Side-chain swaps in a nanobody modelled against a LysR family regulator

The target, from a bacterial LysR family transcriptional regulator: MDNGDGHWENGVADLTDLNAFLQVARSQGFRQAARESGISSSALSDAVKRLEDQLGVRLFNRTTRSVLMTDAGRLLLERTAPAFAEVASALNEVKSSRGRTSG

The starting nanobody (VHH): QVQLVESGGGLVQAGGSLRLSCAASGRTFSSSAVGWFRQAPGKEREFVAVVSKDGSYTDYAHSVKGRFTISRDNAKNTVYLQMNSLKPEDTAVYYCAVIELFQYGDPEKYWGQGTQVTVSS

Backbone model:
Amino acid sequence: MDNGDGHWENGVADLTDLNAFLQVARSQGFRQAARESGISSSALSDAVKRLEDQLGVRLFNRTTRSVLMTDAGRLLLERTAPAFAEVASALNEVKSSRGRTSG
Amino acid sequence: QVQLVESGGGLVQAGGSLRLSCAASGRTFSSSAVGWFRQAPGKEREFVAVVSKDGSYTDYAHSVKGRFTISRDNAKNTVYLQMNSLKPEDTAVYYCAVIELFQYGDPEKYWGQGTQVTVSS
Repeated sequence: MDNGDGHWENGVADLTDLNAFLQVARSQGFRQAARESGISSSALSDAVKRLEDQLGVRLFNRTTRSVLMTDAGRLLLERTAPAFAEVASALNEVKSSRGRTSG
Repeated sequence: QVQLVESGGGLVQAGGSLRLSCAASGRTFSSSAVGWFRQAPGKEREFVAVVSKDGSYTDYAHSVKGRFTISRDNAKNTVYLQMNSLKPEDTAVYYCAVIELFQYGDPEKYWGQGTQVTVSS
């Protein structure tokens, strides 16, 4: 059932790994993303690498001093960042009703 | 919900040392990364240091690396910032913040009220 290669039969990318990609893209670098999140640069890099392996494409150019997105990375950012923003907005709306939900 | 109280600030001569503390209550402090930030008059709040929830990862702003050390004691729900070799440019209000590890899209830091550090020449 588990095959250990990070590719599951359901084909759904890990949202944790996708969130790591977005953090790196927004911060324009792994170190800055690590500072903002408190997750080490190596853990963020590993998460992004897992996502790249699952998708079969590179999202960042790993051979430069600066972090450069590939065309695939740019597409992924453009399509997923608004979706994550909508989820965050929905969660904040629920939190703003905390007198009824938090107790 | 976490409540944060910074302490340990004060007036110190250049070259001196201070140790700031950030004490908190609640489970989220020991399960969350914590950062120190500072804001000098007329400037934006800036990153100083961060420590991961288990203490295994730290990072520092270039301007303080080698002089400041962040650490945490999860048994006491407290995070520390040891500040050595202080300079006048370190003068600022220092804030600790709990950083939510699972937030995306719109992360929110929970801030303390700040403690003033003033370094005289």

Every structure and outcome here was computed, and none was measured. Numbering is sequential along each chain and follows no antibody scheme.

The site combined several target helices with the short loop from Gly38 to Ser40. On the nanobody, Ala33 of CDR1 and Tyr57 of CDR2 lay against that loop. Asp59 of CDR2 formed salt bridges with target Arg31 and Arg35, and the latter also met framework Phe47 and the backbone of Tyr60. CDR3 covered target Glu36 and Ser37 and reached across to Phe84 and Val87. Each mutant was made from the best design so far, the incumbent, and compared with it. Swaps always refer to nanobody residues.

1. Asp59Gly + Leu101Ile + Tyr104Leu. Asp59 had paired with target Arg31 and Arg35, while in CDR3 Leu101 had rested on target Ser37, and Tyr104 on Phe84 and Val87. The mutant ranked worse, leaving the starting design as incumbent. It could not be placed reliably, so its contacts were unknown, but losing both a carboxylate and an aromatic ring was a plausible cause.

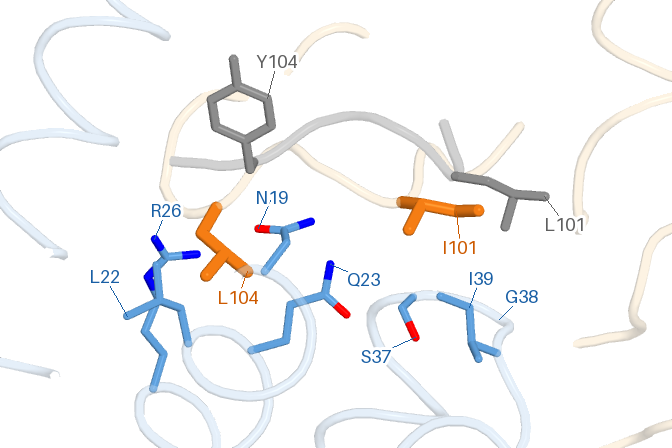
Tyr104Leu and Leu101Ile on the incumbent's pose near target Asn19, Gln23 and Ser37, with old side chains gray, new ones orange and target residues blue. In every panel, a dashed line is a polar contact in that particular model; only those that persist from model to model count as bonds in the text.

2. Val50Phe + Ser52Arg. Both CDR2 residues had grazed target Gly38, and Val50 also Arg35. The pair was predicted to be deleterious, and no dependable binding mode emerged. Two much larger side chains may have crowded the target loop, with one adding positive charge to an arginine-rich neighbourhood.

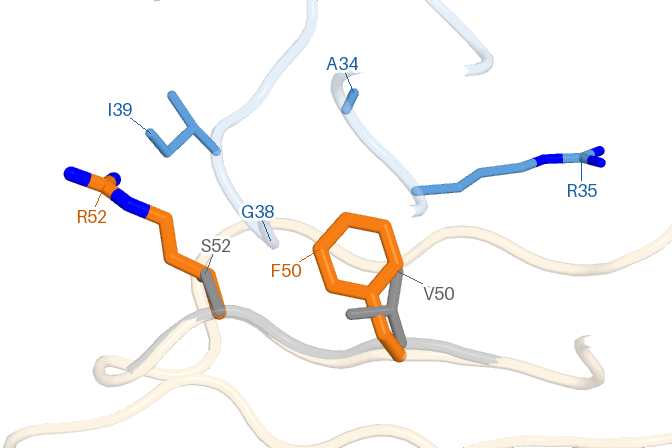
Val50Phe and Ser52Arg on the incumbent's pose, beside target Arg35 and Gly38.

3. Asp59Glu + Leu101Met + Tyr104Gly. These residues had met the target's arginine pair, Ser37 and the Phe84/Val87 patch, respectively. The modelled interaction got weaker and the pose became uncertain. Glutamate kept the charge at a longer reach, but glycine left nothing to cover the hydrophobic patch, which could have been reason enough.

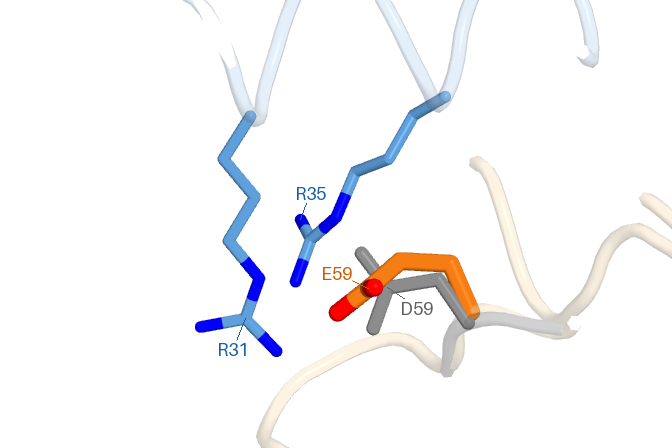
Asp59Glu on the incumbent's pose, with target Arg31 and Arg35.

4. Asp59Glu + Tyr104His + Asp106Asn. Asp59 had held the target arginines and Tyr104 the hydrophobic patch, whereas Asp106 in CDR3 had no consistent partner. This combination was expected to hurt, and its placement was unresolved. Histidine, smaller and more polar than tyrosine, probably suited target Phe84 and Val87 less well, though the acidic positions had changed too.

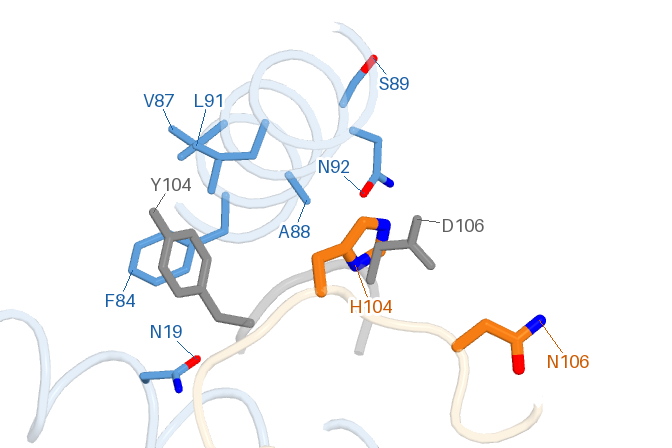
Tyr104His and Asp106Asn on the incumbent's pose, near target Phe84, Val87 and Leu91.

5. Ala33Tyr + Ser52Gly + Tyr104Gln. Ala33 had sat against target Gly38, Ser52 had brushed it, and Tyr104 had covered Phe84 and Val87. The mutant ranked worse, without a trustworthy pose. Tyrosine may have been too bulky so near the target backbone, and glutamine offered a polar amide to a nonpolar surface.

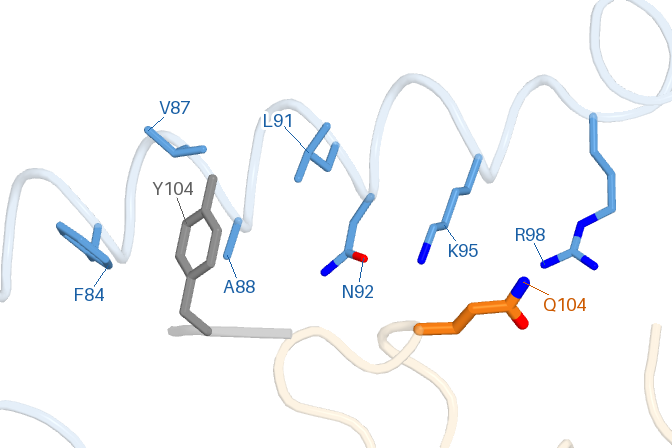
Tyr104Gln on the incumbent's pose, near target Phe84, Val87 and Ala88.

6. Gln103Met + Tyr104Phe. In CDR3, Gln103 had only skimmed target Asn19 and Gln23, and Tyr104 had lain on Phe84 and Val87. The modelled interaction got stronger, and this mutant became the incumbent. Met103 packed against target Asn19, Phe104 added Leu15 to the old ring's partners, and the unchanged Pro107 settled onto target Ser37. Shedding two polar groups probably let the loop sit closer to a largely hydrophobic surface, although the two swaps could not be credited separately.

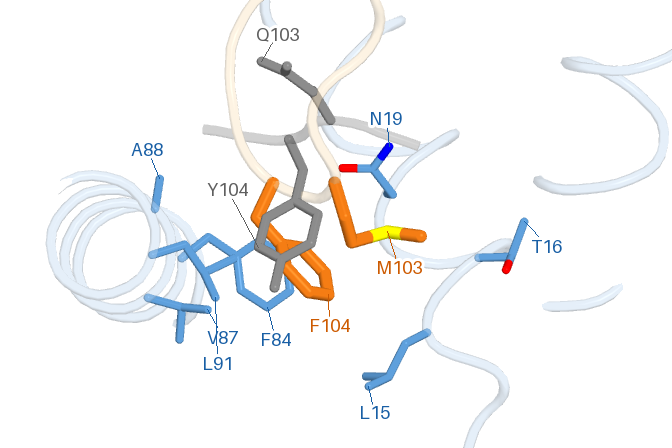
Tyr104Phe and Gln103Met with target Leu15, Asn19, Phe84 and Val87.

7. Asp59Trp + Ile99Lys + Phe104His. Asp59 had bridged the target arginines, Ile99 in CDR3 had touched target Ser37, and Phe104 had met Leu15, Phe84 and Val87. The mutant ranked far worse and had no credible placement. It gave up the salt bridges and made two nonpolar contact residues polar, so any of the swaps could have contributed.

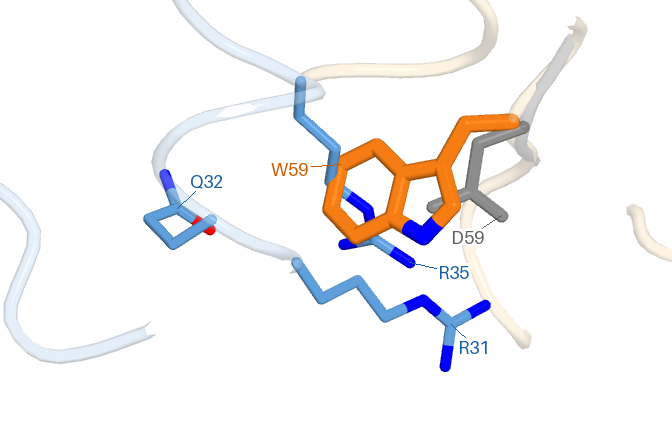
Asp59Trp on the incumbent's pose, beside target Arg31, Gln32 and Arg35.

8. Asp59Tyr + Leu101Thr + Phe104Ile. Leu101 had been lying on target Ser37 and Ile39, with Asp59 at the arginines and Phe104 on the hydrophobic patch. The set was predicted to be strongly deleterious, and the complex was poorly defined. Tyrosine could not replace the negative charge, and isoleucine, though hydrophobic, lacked the ring's flat face and reach.

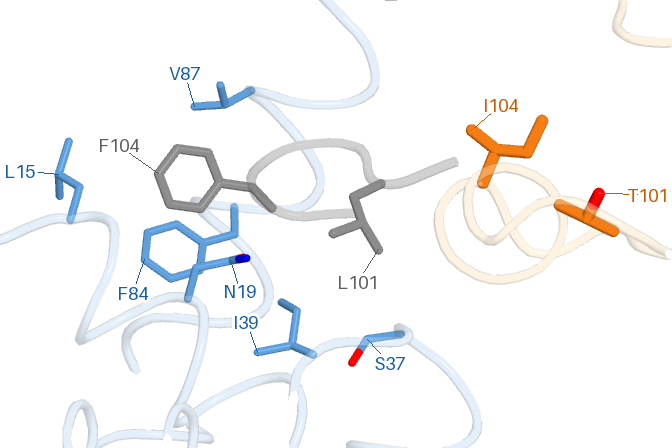
Phe104Ile and Leu101Thr on the incumbent's pose, with target Leu15, Ser37, Ile39 and Phe84.

9. Ser52Ile + Phe104Trp. Ser52 had been at the fringe of target Gly38, and Phe104 against Leu15, Phe84 and Val87. The modelled interaction got much weaker, with no convincing pose. Keeping an aromatic ring was not sufficient here: the indole may have been too large, or isoleucine may have crowded the target loop.

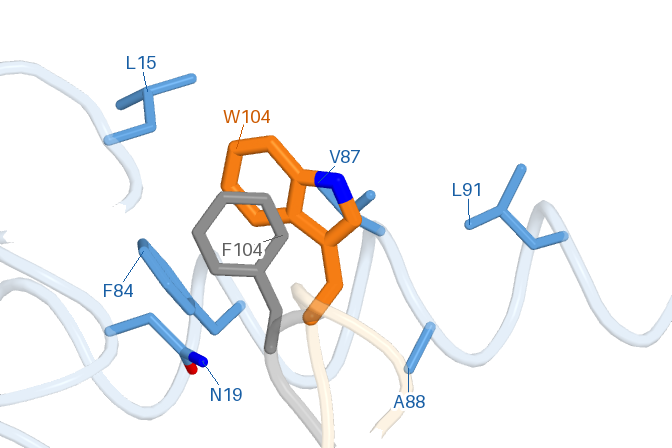
Phe104Trp among target Leu15, Phe84, Val87 and Leu91.

10. Val34Thr + Phe104Tyr + Lys109Tyr. Phe104 had occupied the target's hydrophobic patch. Neither Val34 in CDR1 nor Lys109 in CDR3 had a steady partner in this incumbent, though Lys109 had originally paired with target Glu36. The swaps were expected to hurt considerably, and the pose was uncertain. Restoring the hydroxyl at 104 may have been costly, but Val34 typically points into a nanobody's core, where threonine could also have done harm.

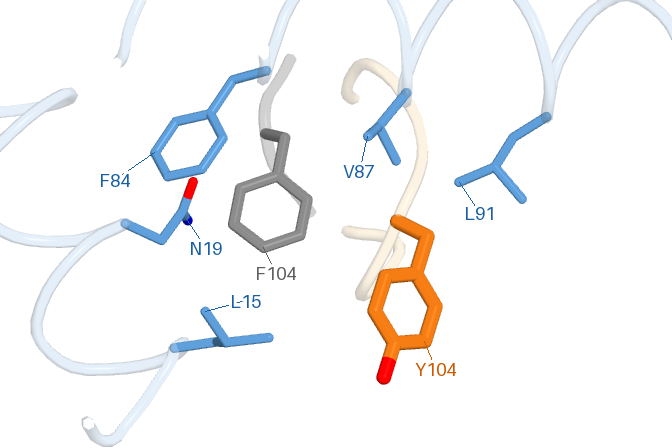
Phe104Tyr on the incumbent's pose, near target Leu15, Phe84 and Val87.

11. Ile99Leu + Phe102Asp + Met103Ile. Along CDR3, Ile99 had contacted target Ser37, Phe102 had grazed Asn19 and Lys95, and Met103 had leaned on Asn19. The mutant ranked far worse and could not be positioned with confidence. Three nearby changes may have reshaped the loop, but the contacts singled out no cause.

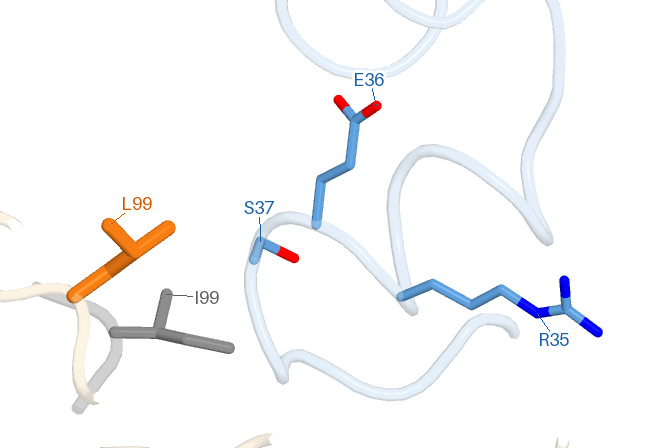
Ile99Leu on the incumbent's pose, next to target Arg35, Glu36 and Ser37.

12. Ala33Thr + Asp59Asn + Pro107Thr. Ala33 had touched target Gly38, Asp59 the arginines, and Pro107 in CDR3 both Glu36 and Ser37. A much weaker interaction was predicted, in no settled orientation. Asparagine kept aspartate's shape without its charge, and removing the proline may have loosened CDR3.

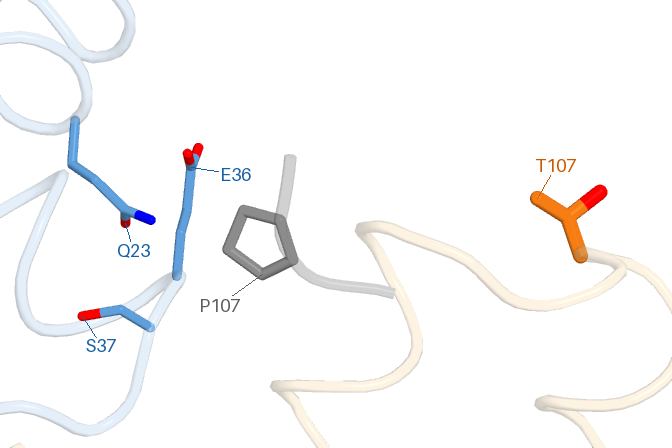
Pro107Thr on the incumbent's pose, with target Gln23, Glu36 and Ser37.

13. Ser52Asp + Tyr57Ser + Asp59Asn. In CDR2, Ser52 had brushed target Gly38, Tyr57 had spread over Ala34 and Gly38 to Ser40, and Asp59 had held the arginines. These swaps were predicted to be highly deleterious, and no reliable pose was found. Serine could not cover the loop as a ring had, and an acid at 52 apparently did not make up for the changes at 57 and 59.

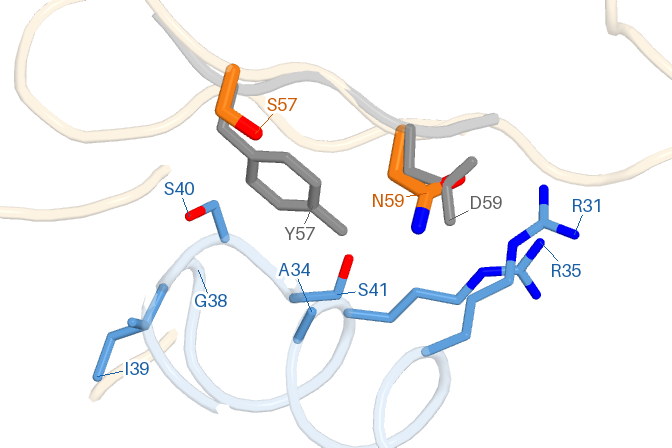
Tyr57Ser and Asp59Asn on the incumbent's pose, with target Arg31, Arg35 and Gly38 to Ser40.

14. Asp59Val + Phe104Leu. The old side chains had engaged target Arg31 and Arg35 on one side of the site, and Leu15, Phe84 and Val87 on the other. This mutant ranked far worse, its binding mode undetermined. Valine could form no salt bridge and leucine offered less surface than the ring, so both ends of the interface may have suffered.

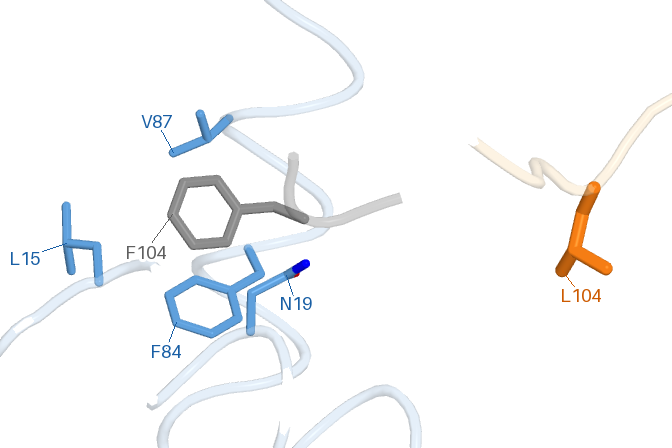
Phe104Leu on the incumbent's pose, near target Leu15, Phe84 and Val87.

15. Ile99Pro + Phe104Arg + Gly105Ile. Ile99 had rested on target Ser37 and Phe104 on the hydrophobic patch, while Gly105 in CDR3 had lightly touched target Gln23 and Arg26. The modelled interaction weakened sharply and lost its defined pose. Arginine brought charge to a nonpolar surface, and adding a proline while removing a glycine could have distorted the loop's backbone.

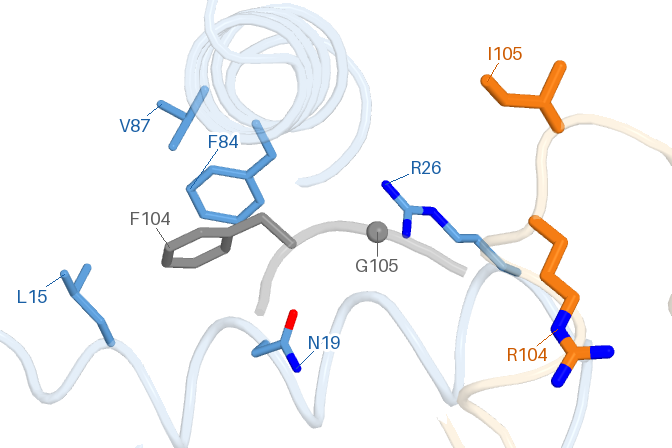
Phe104Arg and Gly105Ile on the incumbent's pose, with target Leu15, Arg26 and Phe84.

16. Ala33Leu + Asp59Thr + Ile99Asn. These positions had contacted target Gly38, the arginine pair and Ser37, respectively. The combination was expected to hurt badly, and its placement was unreliable. The missing carboxylate was again a suspect, alongside extra bulk at 33 and lost nonpolar packing at 99.

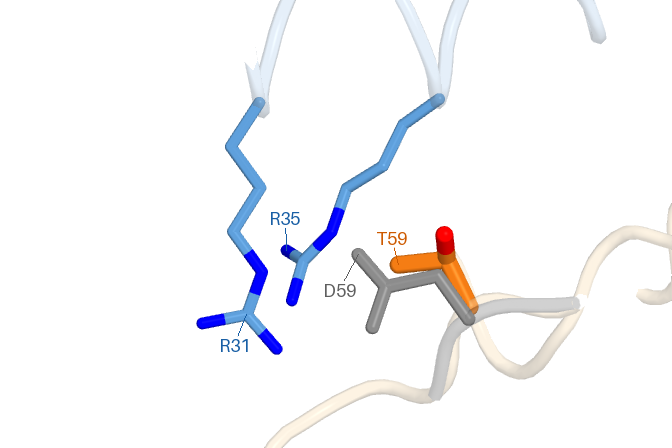
Asp59Thr on the incumbent's pose, facing target Arg31 and Arg35.

17. Ala33Pro + Tyr57Trp + Leu101Asn. Ala33 had met target Gly38, Tyr57 had covered Ala34 and Gly38 to Ser40, and Leu101 had touched Ser37 and Ile39. The trio was predicted to be beneficial and was carried forward as the new incumbent. Pro33 and Trp57 kept their predecessors' partners. Asn101 gave up target Ile39 but stayed against Ser37 and hydrogen-bonded to its backbone. That bond may have helped, as may a compact, rigid proline and a broader ring, but none was tested alone.

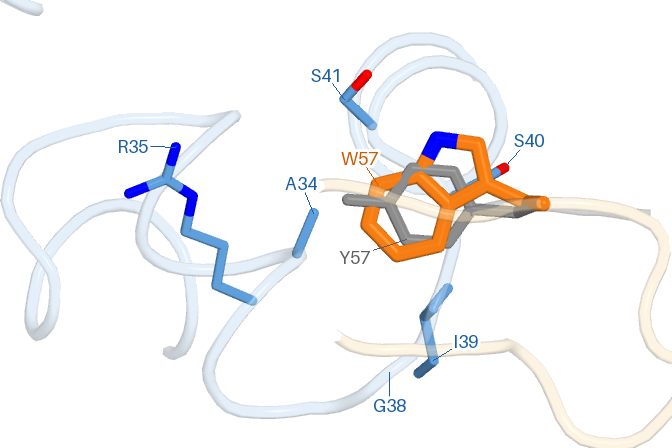
Tyr57Trp beside target Ala34, Gly38, Ile39 and Ser40.

18. Ser52Thr + Phe102Asp + Met103Ile. Ser52 had grazed target Gly38 and Phe102 had grazed Asn19, while Met103 had lain on Thr16 and Asn19. The mutant ranked better and replaced the incumbent. Ile103 packed on target Leu15 and Thr16, plausibly extending the hydrophobic contact beside Phe104. Thr52 only brushed target Gly38 and Ser40, and Asp102 only Asn19 and Ala88, so their contacts explained little. Elsewhere, Asp59 gained packing against target Arg31 and Trp57 lost it against Gly38. The same swaps at 102 and 103 had appeared in mutant 11, which cast suspicion on Ile99Leu there, although the background also differed.

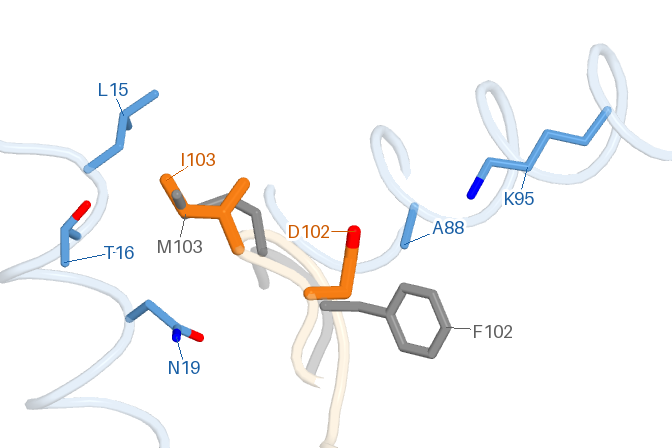
Met103Ile and Phe102Asp with target Leu15, Thr16, Asn19 and Ala88.

The best design overall was mutant 18, carrying Ala33Pro + Ser52Thr + Tyr57Trp + Leu101Asn + Phe102Asp + Gln103Ile + Tyr104Phe relative to the start. It ranked far better than the starting nanobody, with moderate confidence in its predicted interface.

Its sequence: QVQLVESGGGLVQAGGSLRLSCAASGRTFSSSPVGWFRQAPGKEREFVAVVTKDGSWTDYAHSVKGRFTISRDNAKNTVYLQMNSLKPEDTAVYYCAVIENDIFGDPEKYWGQGTQVTVSS

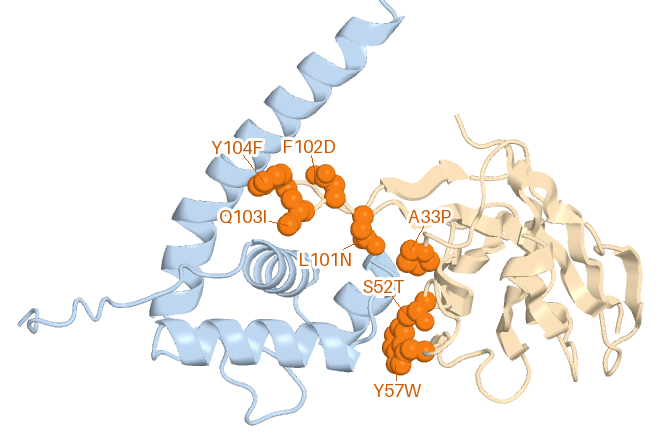
The whole final complex, with the target pale blue, the nanobody pale orange and side chains that differ from the start as orange spheres.

For this target, the predictions favored a charged anchor and a hydrophobic one. Nanobody Asp59 paired with target Arg31 and Arg35, supported at Arg35 by Phe47 and the Tyr60 backbone. Phe104 lay among target Leu15, Phe84, Val87, Ala88 and Leu91, with nonpolar Ile103 alongside. Around the target's loop, the preferred design had compact Pro33 on Gly38, a large aromatic at 57 on Ala34 and Ser40, and an amide at 101 bonded to the Ser37 backbone. Ile99 and Pro107 packed over target Glu36 and Ser37, while Asp106 and Lys109 formed salt bridges with target Arg26 and Glu36, respectively.

The predictions argued against replacing Asp59, even with glutamate, against anything but phenylalanine at 104, and against altering Ile99 or adding much bulk at 33, 50 or 52. Because every mutant combined swaps, and the lower-ranked ones lacked reliable poses, these preferences remain inferences, firmest at the often-sampled positions 59 and 104.